The target is a bacterial nucleoside kinase, CMP and AMP kinase.

Target sequence: MGLRNFLVEGVSGTGKTAVCDELQRRGFHAVHGDRELAYRGDPVTGDPTVDGGHEHHLWDVDAVRALIADQTRPVTYLCGGSRNFAQFVADLDAVFVLDVDVETLVQRLDQRPMDEWGHRPEERQLVLRLHATREDVPRDGIVIDATGPLADVVDTILRLSVQDPRR

Starting minibinder sequence: GFSLRRVLRIADRFIRARESRLSPGERRSLDRIAEEIRRLADRDFRTREEAIEALREIFKENGFEEDAQTLRLFLRRELAA

Structure prediction before any mutation:
């Protein structure tokens, strides 16, 4: 397996989409997992469901494994947050977890358009709980301070992934 | 064999099940999707997978990316008999 594969995770509001866009702009293979891999599914069976909430936000594990197996790319970044990451994190070279302080998180959630997820009080409360408990991110991932400029965040990720591959 | 009509019927069932849970703005977006899907009936697809991908792209382009992937998996399961 010559391809190195990384996950960029974090709670909503930590900058996963922006990091993915910047990696793509710099010419890296980066996948918006919550757009391209995500579906609504039963967290126990993986079966697709018409309806669901946060706990039903799964990634298609077969599609993830296909990206990991693709040896045409020296590095692949999977960006986003799945509820079923436990089914594939062991196949990755490293996991980066974007983190911001709670004040920055609240500010970023407040700046979201009124029609975007995370604006409603119950959604904000969920994000704040997930930030505090870390229950939705891999606990042994490499924490990346994402409060600073986007370019510095991405530079840090590249230094840790290109120059220090997981064993 | 491949049946475009069966693929489109399953997509319609998926949309109908979703409509009851949507805001007025989201329902307008589904109306646009339904119109685009109707135009697929006039296209020539060589394979089932091409038709499924065209459906996925319609949902994705209208901002329904999670639904696009969910529908793709529904179709694969329904048509794998």
């Amino acid at each position: 397996m010559g391809l190195r594969n990384f996950l960029v995770e974090g709670v909503s509001g930590t900058g996963k989409t922006a990091v993915c866009d910047e990696l793509q702009r710099r010419g890296f293979h980066a996948v918006h997992g919550d757009r391209e891999l995500a579906y609504r599914g039963d967290p126990v069976t993986g079966d697709p469901t018409v309806d669901g909430g946060h706990e039903h936000h799964l990634w298609d594990v077969d599609a993830v494994r296909a990206l990991i197996a693709d040896q045409t790319r020296p590095v692949t970044y999977l960006c986003g947050g799945s509820r079923n990451f436990a089914q594939f994190v062991a196949d990755l070279d490293a996991v980066f977890v974007l983190d911001v302080d709670v004040e920055t998180l609240v500010q970023r959630l407040d700046q979201r358009p009124m029609d975007e997820w995370g604006h409603r009080p119950e959604e904000r409360q969920l994000v704040l709980r997930l930030h505090a408990t870390r229950e939705d991110v891999p606990r042994d991932g490499i924490v990346i301070d994402a409060t600073g400029p986007l370019a510095d965040v991405v530079d840090t990720i590249l230094r840790l992934s290109v120059q220090d591959p997981r064993r | 064999g491949f049946s475009l009509r069966r693929v489109l019927r399953i997509a319609d069932r998926f949309i109908r099940a979703r409509e009851s849970r949507l805001s007025p703005g989201e329902r307008r977006s589904l109306d646009r999707i339904a119109e685009e899907i109707r135009r697929l009936a006039d296209r020539d697809f060589r394979t089932r997978e091409e038709a499924i991908e065209a459906l996925r792209e319609i949902f994705k382009e209208n901002g329904f990316e999670e639904d696009a992937q969910t529908l793709r998996l529904f179709l694969r399961r329904e048509l794998a008999a």

Every structure and outcome here is computed, and none comes from a measurement.

## Trial 1: T70I

T70, on the binder's fourth helix, hydrogen-bonds to the backbone of target R40. In this trial, T70I is predicted to make the binder far less sticky. No reliable bound pose emerges. Isoleucine branches like threonine but has no hydroxyl, so the lost hydrogen bond is a likely cause. The starting design remains the reference, the best design so far.

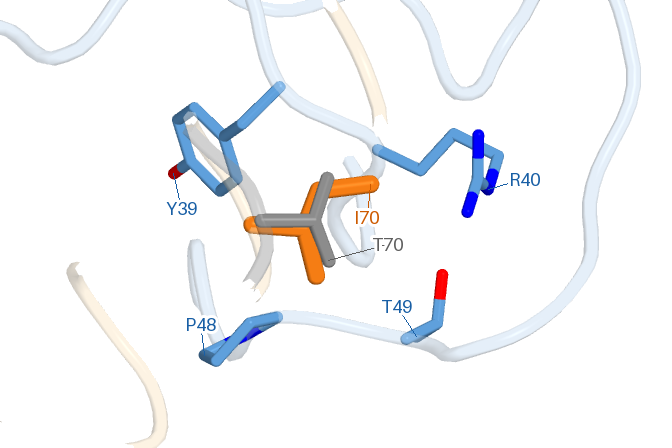
T70I on the reference pose, with the old side chain gray, the new one orange, and target Y39, R40, P48 and T49 blue. Here and below, any dashes link polar atoms that lie close in one sampled model; the description keeps to bonds found in a majority of the models.

## Trial 2: T70Q and L73Q

Glutamine replaces both binder T70, the partner of target R40, and binder L73, which rests against target Y39 and P48. Together, the substitutions give a severely compromised predicted affinity, and the binder's placement becomes uncertain. Glutamine may be too long at 70 or too polar at 73, but the effects cannot be separated.

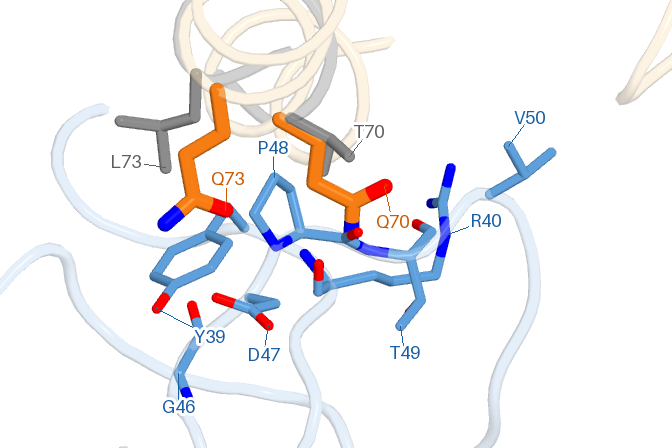
T70Q and L73Q on the reference pose, near target Y39, R40 and P48.

## Trial 3: T70L

Leucine takes the place of binder T70, removing the hydroxyl beside target R40. With T70L, modelled binding weakens sharply, leaving no convincing complex. Like isoleucine, leucine has a side chain that cannot hydrogen-bond, which probably leaves the target's backbone without a partner.

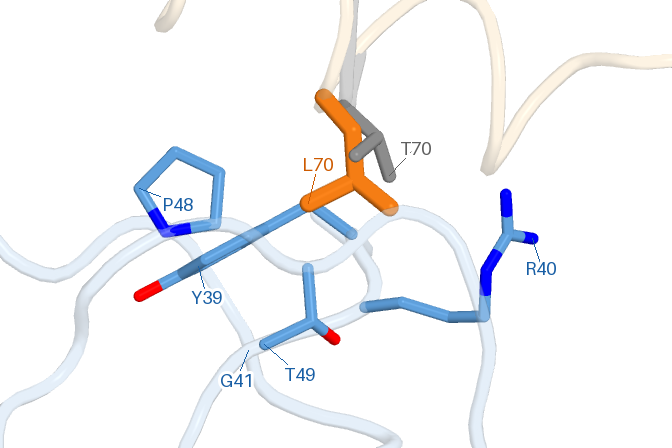
T70L on the reference pose, near target Y39, R40 and G41.

## Trial 4: R21H

R21, on the binder's first helix, forms a salt bridge with D51 in a target loop. R21H renders the binder stickier in the prediction and joins the reference.

H21 only grazes D51. Binder R13 now meets target V50 and binder A17 meets target D51, while binder R18 stops packing against the like-charged target R40. The shorter side chain may let the helix settle more comfortably against the loop.

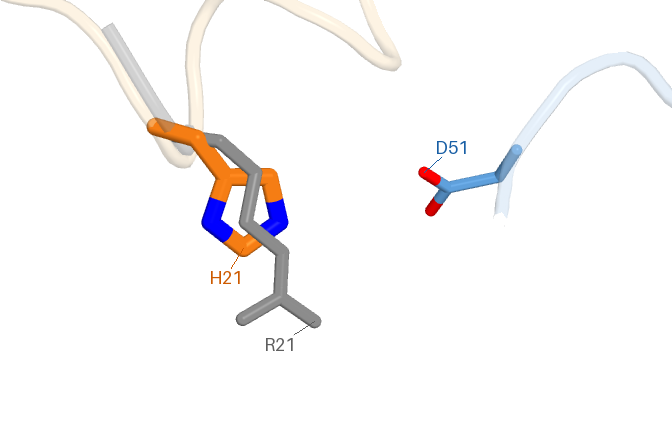
R21H beside target D51, with the old binder overlaid on the new pose.

## Trial 5: E65Q

Binder E65, on the fourth helix, just brushes target R35. Introduced into the binder, E65Q gives a much poorer computed affinity and is dropped. Q65 lies against R35 and binder E66 gains contact with target A38, but the new loop contacts of binder R13 and A17 disappear. These shifts do not clearly explain so large a loss.

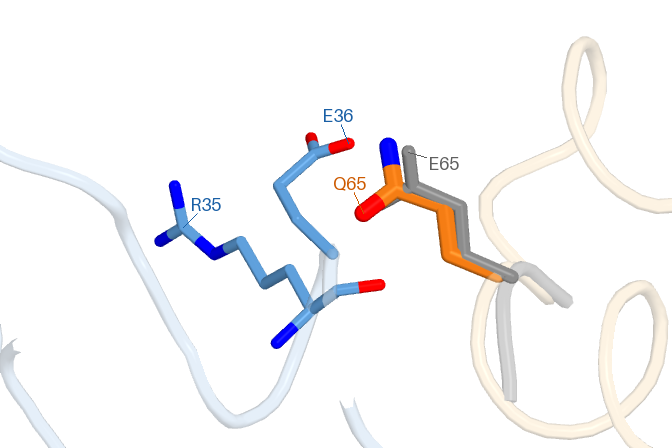
E65Q beside target R35 and E36.

## Trial 6: E65Y

The same glutamate, at the edge of target R35, now becomes tyrosine. With E65Y, predicted binding improves, and the reference carries R21H and E65Y.

Y65 packs against R35, and binder K60 gains a salt bridge to target E36. On the binder's first helix, R18 and H21 engage target V50 and D51 as R13, F14 and A17 lose contacts there. Glutamine also removes the charge and reaches R35, so the advantage may lie in the aromatic ring, a broad surface for arginine to lie against.

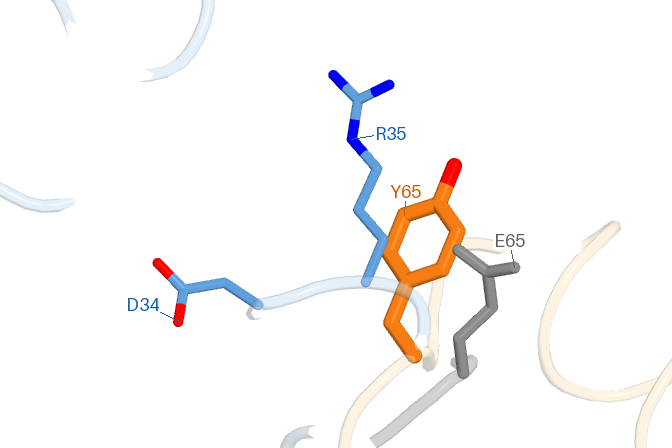
E65Y beside target D34 and R35.

## Trial 7: E66L and Q69N

Binder E66 touches target Y39, forms a salt bridge with R40 and hydrogen-bonds to H57. Binder Q69 lies along the target strand at A38 and Y39. In the model, E66L with Q69N leaves the binder far less sticky, without a dependable pose. Leucine gives up glutamate's polar bonds and asparagine has less reach than glutamine; either could contribute.

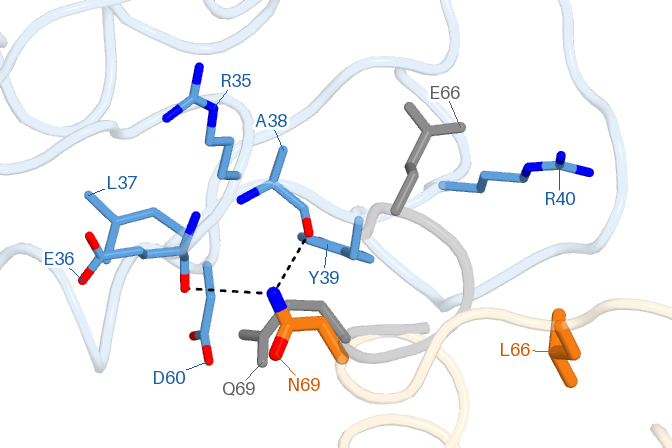
E66L and Q69N near target R35 through R40 and D60.

## Trial 8: Y65W and T70D

Binder Y65 leans on target R35, while binder T70 holds the backbone of target R40. Introduced together, Y65W and T70D greatly reduce the expected affinity. No clear docking arrangement results. The bulkier ring, the new charge or both could be responsible.

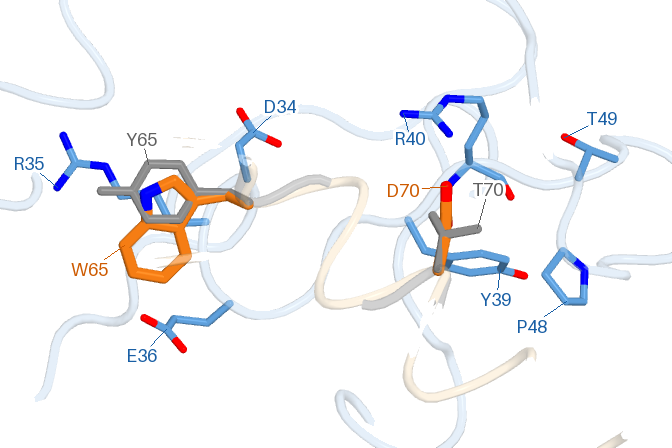
Y65W and T70D on the reference pose, near target R35, Y39 and R40.

## Trial 9: E66M

This substitution changes only binder E66, the partner of target Y39, R40 and H57. With E66M, computed binding weakens greatly, and the binder cannot be placed with confidence. Methionine is flexible but largely nonpolar, which suggests that packing alone cannot replace a polar interaction here.

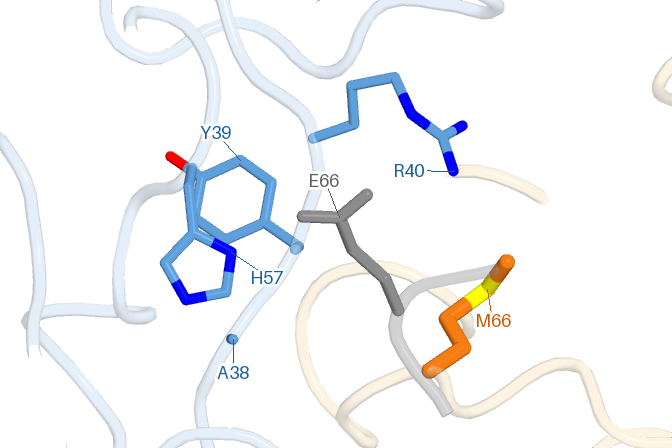
E66M on the reference pose, near target A38, Y39, R40 and H57.

## Trial 10: T70D

Aspartate again replaces the threonine bonded to target R40, now with binder Y65 intact. On its own, T70D is predicted to render the binder far less sticky. The pose is again unresolved, so this substitution could account for trial 8 without Y65W. Aspartate normally cannot donate a hydrogen bond as a hydroxyl does, and its charge may be costly to bury.

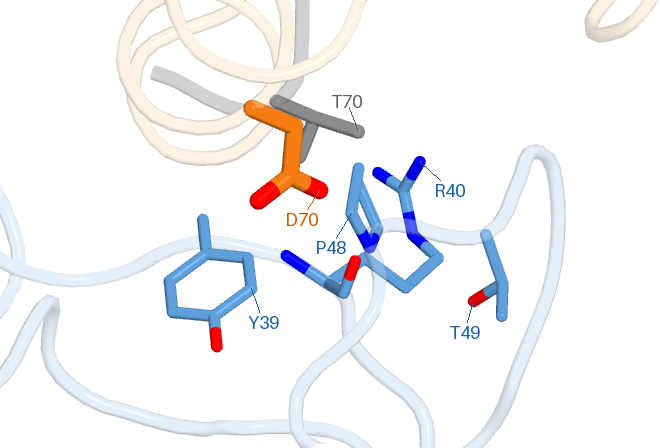
T70D on the reference pose, near target Y39, R40, P48 and T49.

## Trial 11: T70H

Binder T70, at the backbone of target R40, becomes histidine. T70H gives a badly compromised modelled affinity, with no trustworthy pose. Histidine can donate and accept hydrogen bonds, so the position probably demands threonine's compact geometry as well as its polarity.

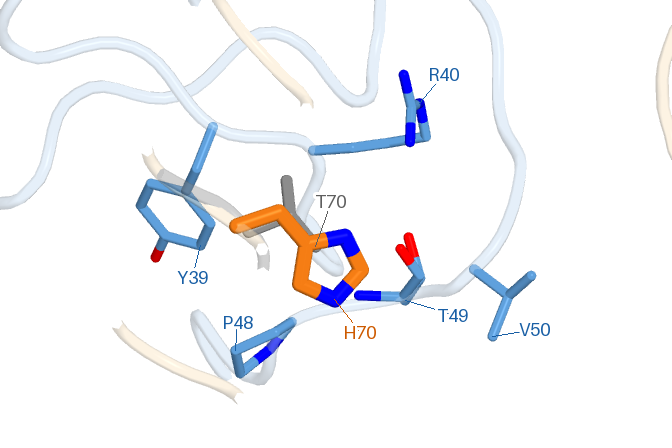
T70H near target Y39, R40, P48, T49 and V50.

## Trial 12: Y65K and E66F

Binder Y65 contacts target R35, and binder E66 contacts target Y39, R40 and H57. With Y65K and E66F, predicted binding falls steeply, and no well-defined complex appears. Lysine may repel R35, and phenylalanine cannot keep the hydrogen bond to H57, though neither effect is isolated.

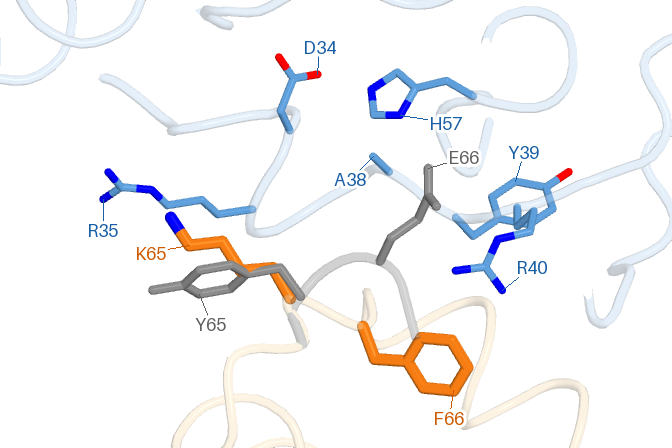
Y65K and E66F on the reference pose, near target R35, Y39, R40 and H57.

## Trial 13: E66R and F74M

E66R reverses the charge of the binder residue bonded to target R40 and H57. F74M replaces a ring lying on the target loop at P48, T49 and V50. In this trial, the pair makes the binder stickier by prediction, and both join the reference.

R66 loses the salt bridge and puts a positive charge near R40, yet it keeps the H57 hydrogen bond and packs against target A38, Y39 and H57. M74 covers the same loop residues as F74. Binder R56 gains a salt bridge to target E36, and binder Q69 hydrogen-bonds to the backbone of target R35 and A38.

Glutamate and arginine can both bond to H57, unlike the nonpolar replacements, so that bond may matter more than charge. Still, neither substitution can take the credit alone.

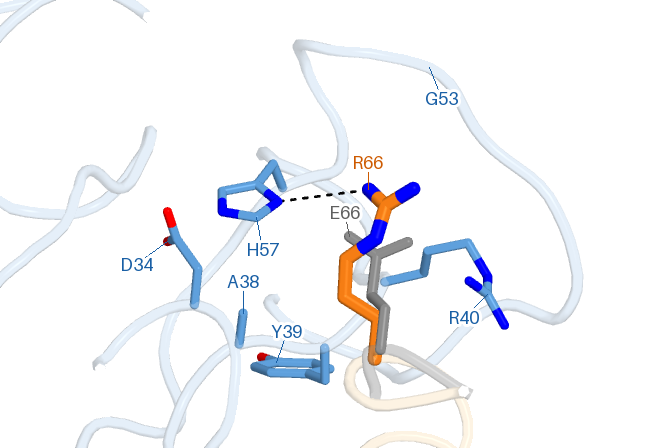
E66R among target A38, Y39, R40 and H57.

## Trial 14: L73H

Binder L73 now nestles against target Y39, P48 and D60. Introduced into the binder, L73H lowers the predicted affinity and is not kept. H73 retains Y39 and P48 but loses D60, and the bridge from binder R56 to target E36 disappears. Nonpolar leucine probably suits the tyrosine and proline rings better.

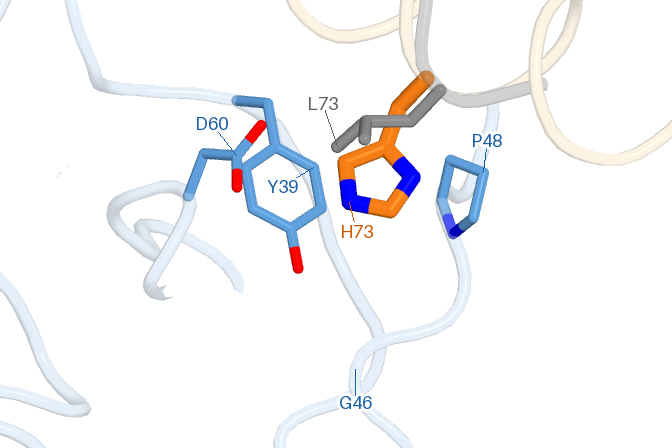
L73H near target Y39, P48 and D60.

## Trial 15: L55F and Q69N

L55, on the binder's third helix, has no lasting contact with the target. Binder Q69 bonds to the backbone of target R35 and A38 and lies along E36 through Y39. With L55F and Q69N, modelled binding weakens, so the reference stands.

N69 keeps the backbone bonds but packs only against Y39. Binder R66 loses its packing against target H57, and binder R72 its salt bridge to target D60. The shorter amide may fit less snugly, although L55F could also disturb the binder's fold.

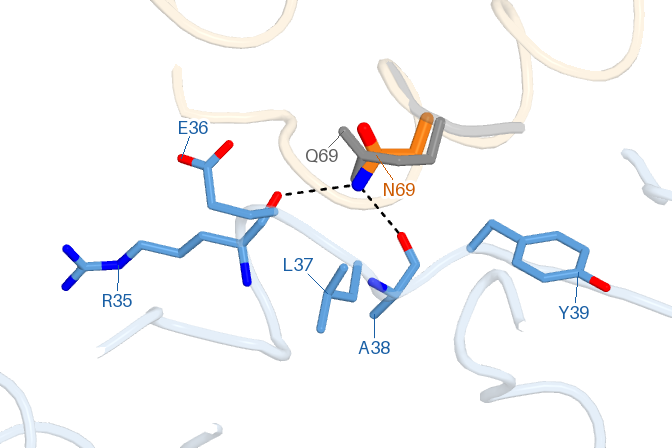
Q69N alongside target R35 through Y39.

## Trial 16: F64M

F64 sits in a binder loop and makes no consistent contact with the target. F64M is predicted to leave the binder about as sticky as before, and it is not adopted. M64 also stays off the interface, which probably explains the indifference.

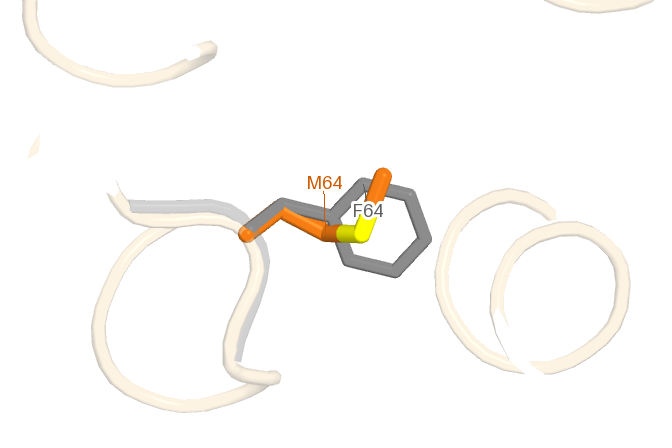
F64M, with no target residue near enough to draw.

## What this target wants

The best design comes from trial 13 and carries R21H, E65Y, E66R and F74M. It is predicted to bind far better than the start, with a confidently modelled interface.

Final sequence: GFSLRRVLRIADRFIRARESHLSPGERRSLDRIAEEIRRLADRDFRTREEAIEALREIFKENGFYRDAQTLRLMLRRELAA

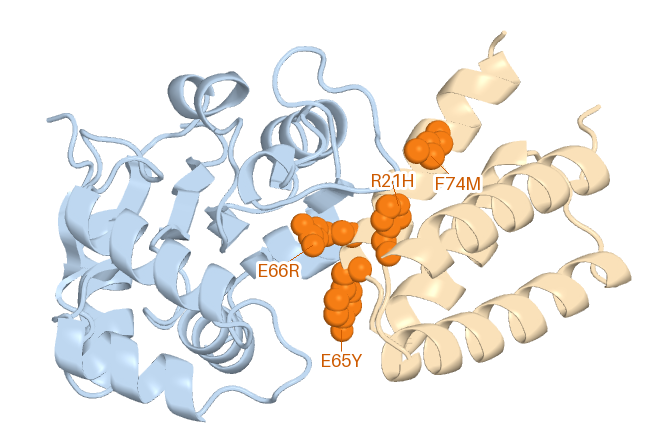
The final complex, with the target pale blue, the binder pale orange and the side chains changed from the start as orange spheres.

The predictions favor a fourth helix that meets the target strand around Y39 with well-placed hydrogen bonds. On the binder, that means threonine at 70 for the R40 backbone, probably glutamine at 69 for the R35 and A38 backbone, and a long polar side chain at 66 for H57.

Around this center, they favor binder tyrosine at 65 against target R35, leucine at 73 against Y39 and P48, and a nonpolar side chain at 74 over P48 to V50. Binder A17, R18 and H21 cover target V50 and D51. Salt bridges complete the interface: binder R56 and K60 to target E36, D67 to target R40, R72 to target D60, and R77 to target D47.

The predictions argue against replacing binder T70, and against nonpolar residues at 66, glutamine at 65 or histidine at 73. They also caution against judging by charge pairing alone, since the best design gives up the original salt bridges at 21 and 66.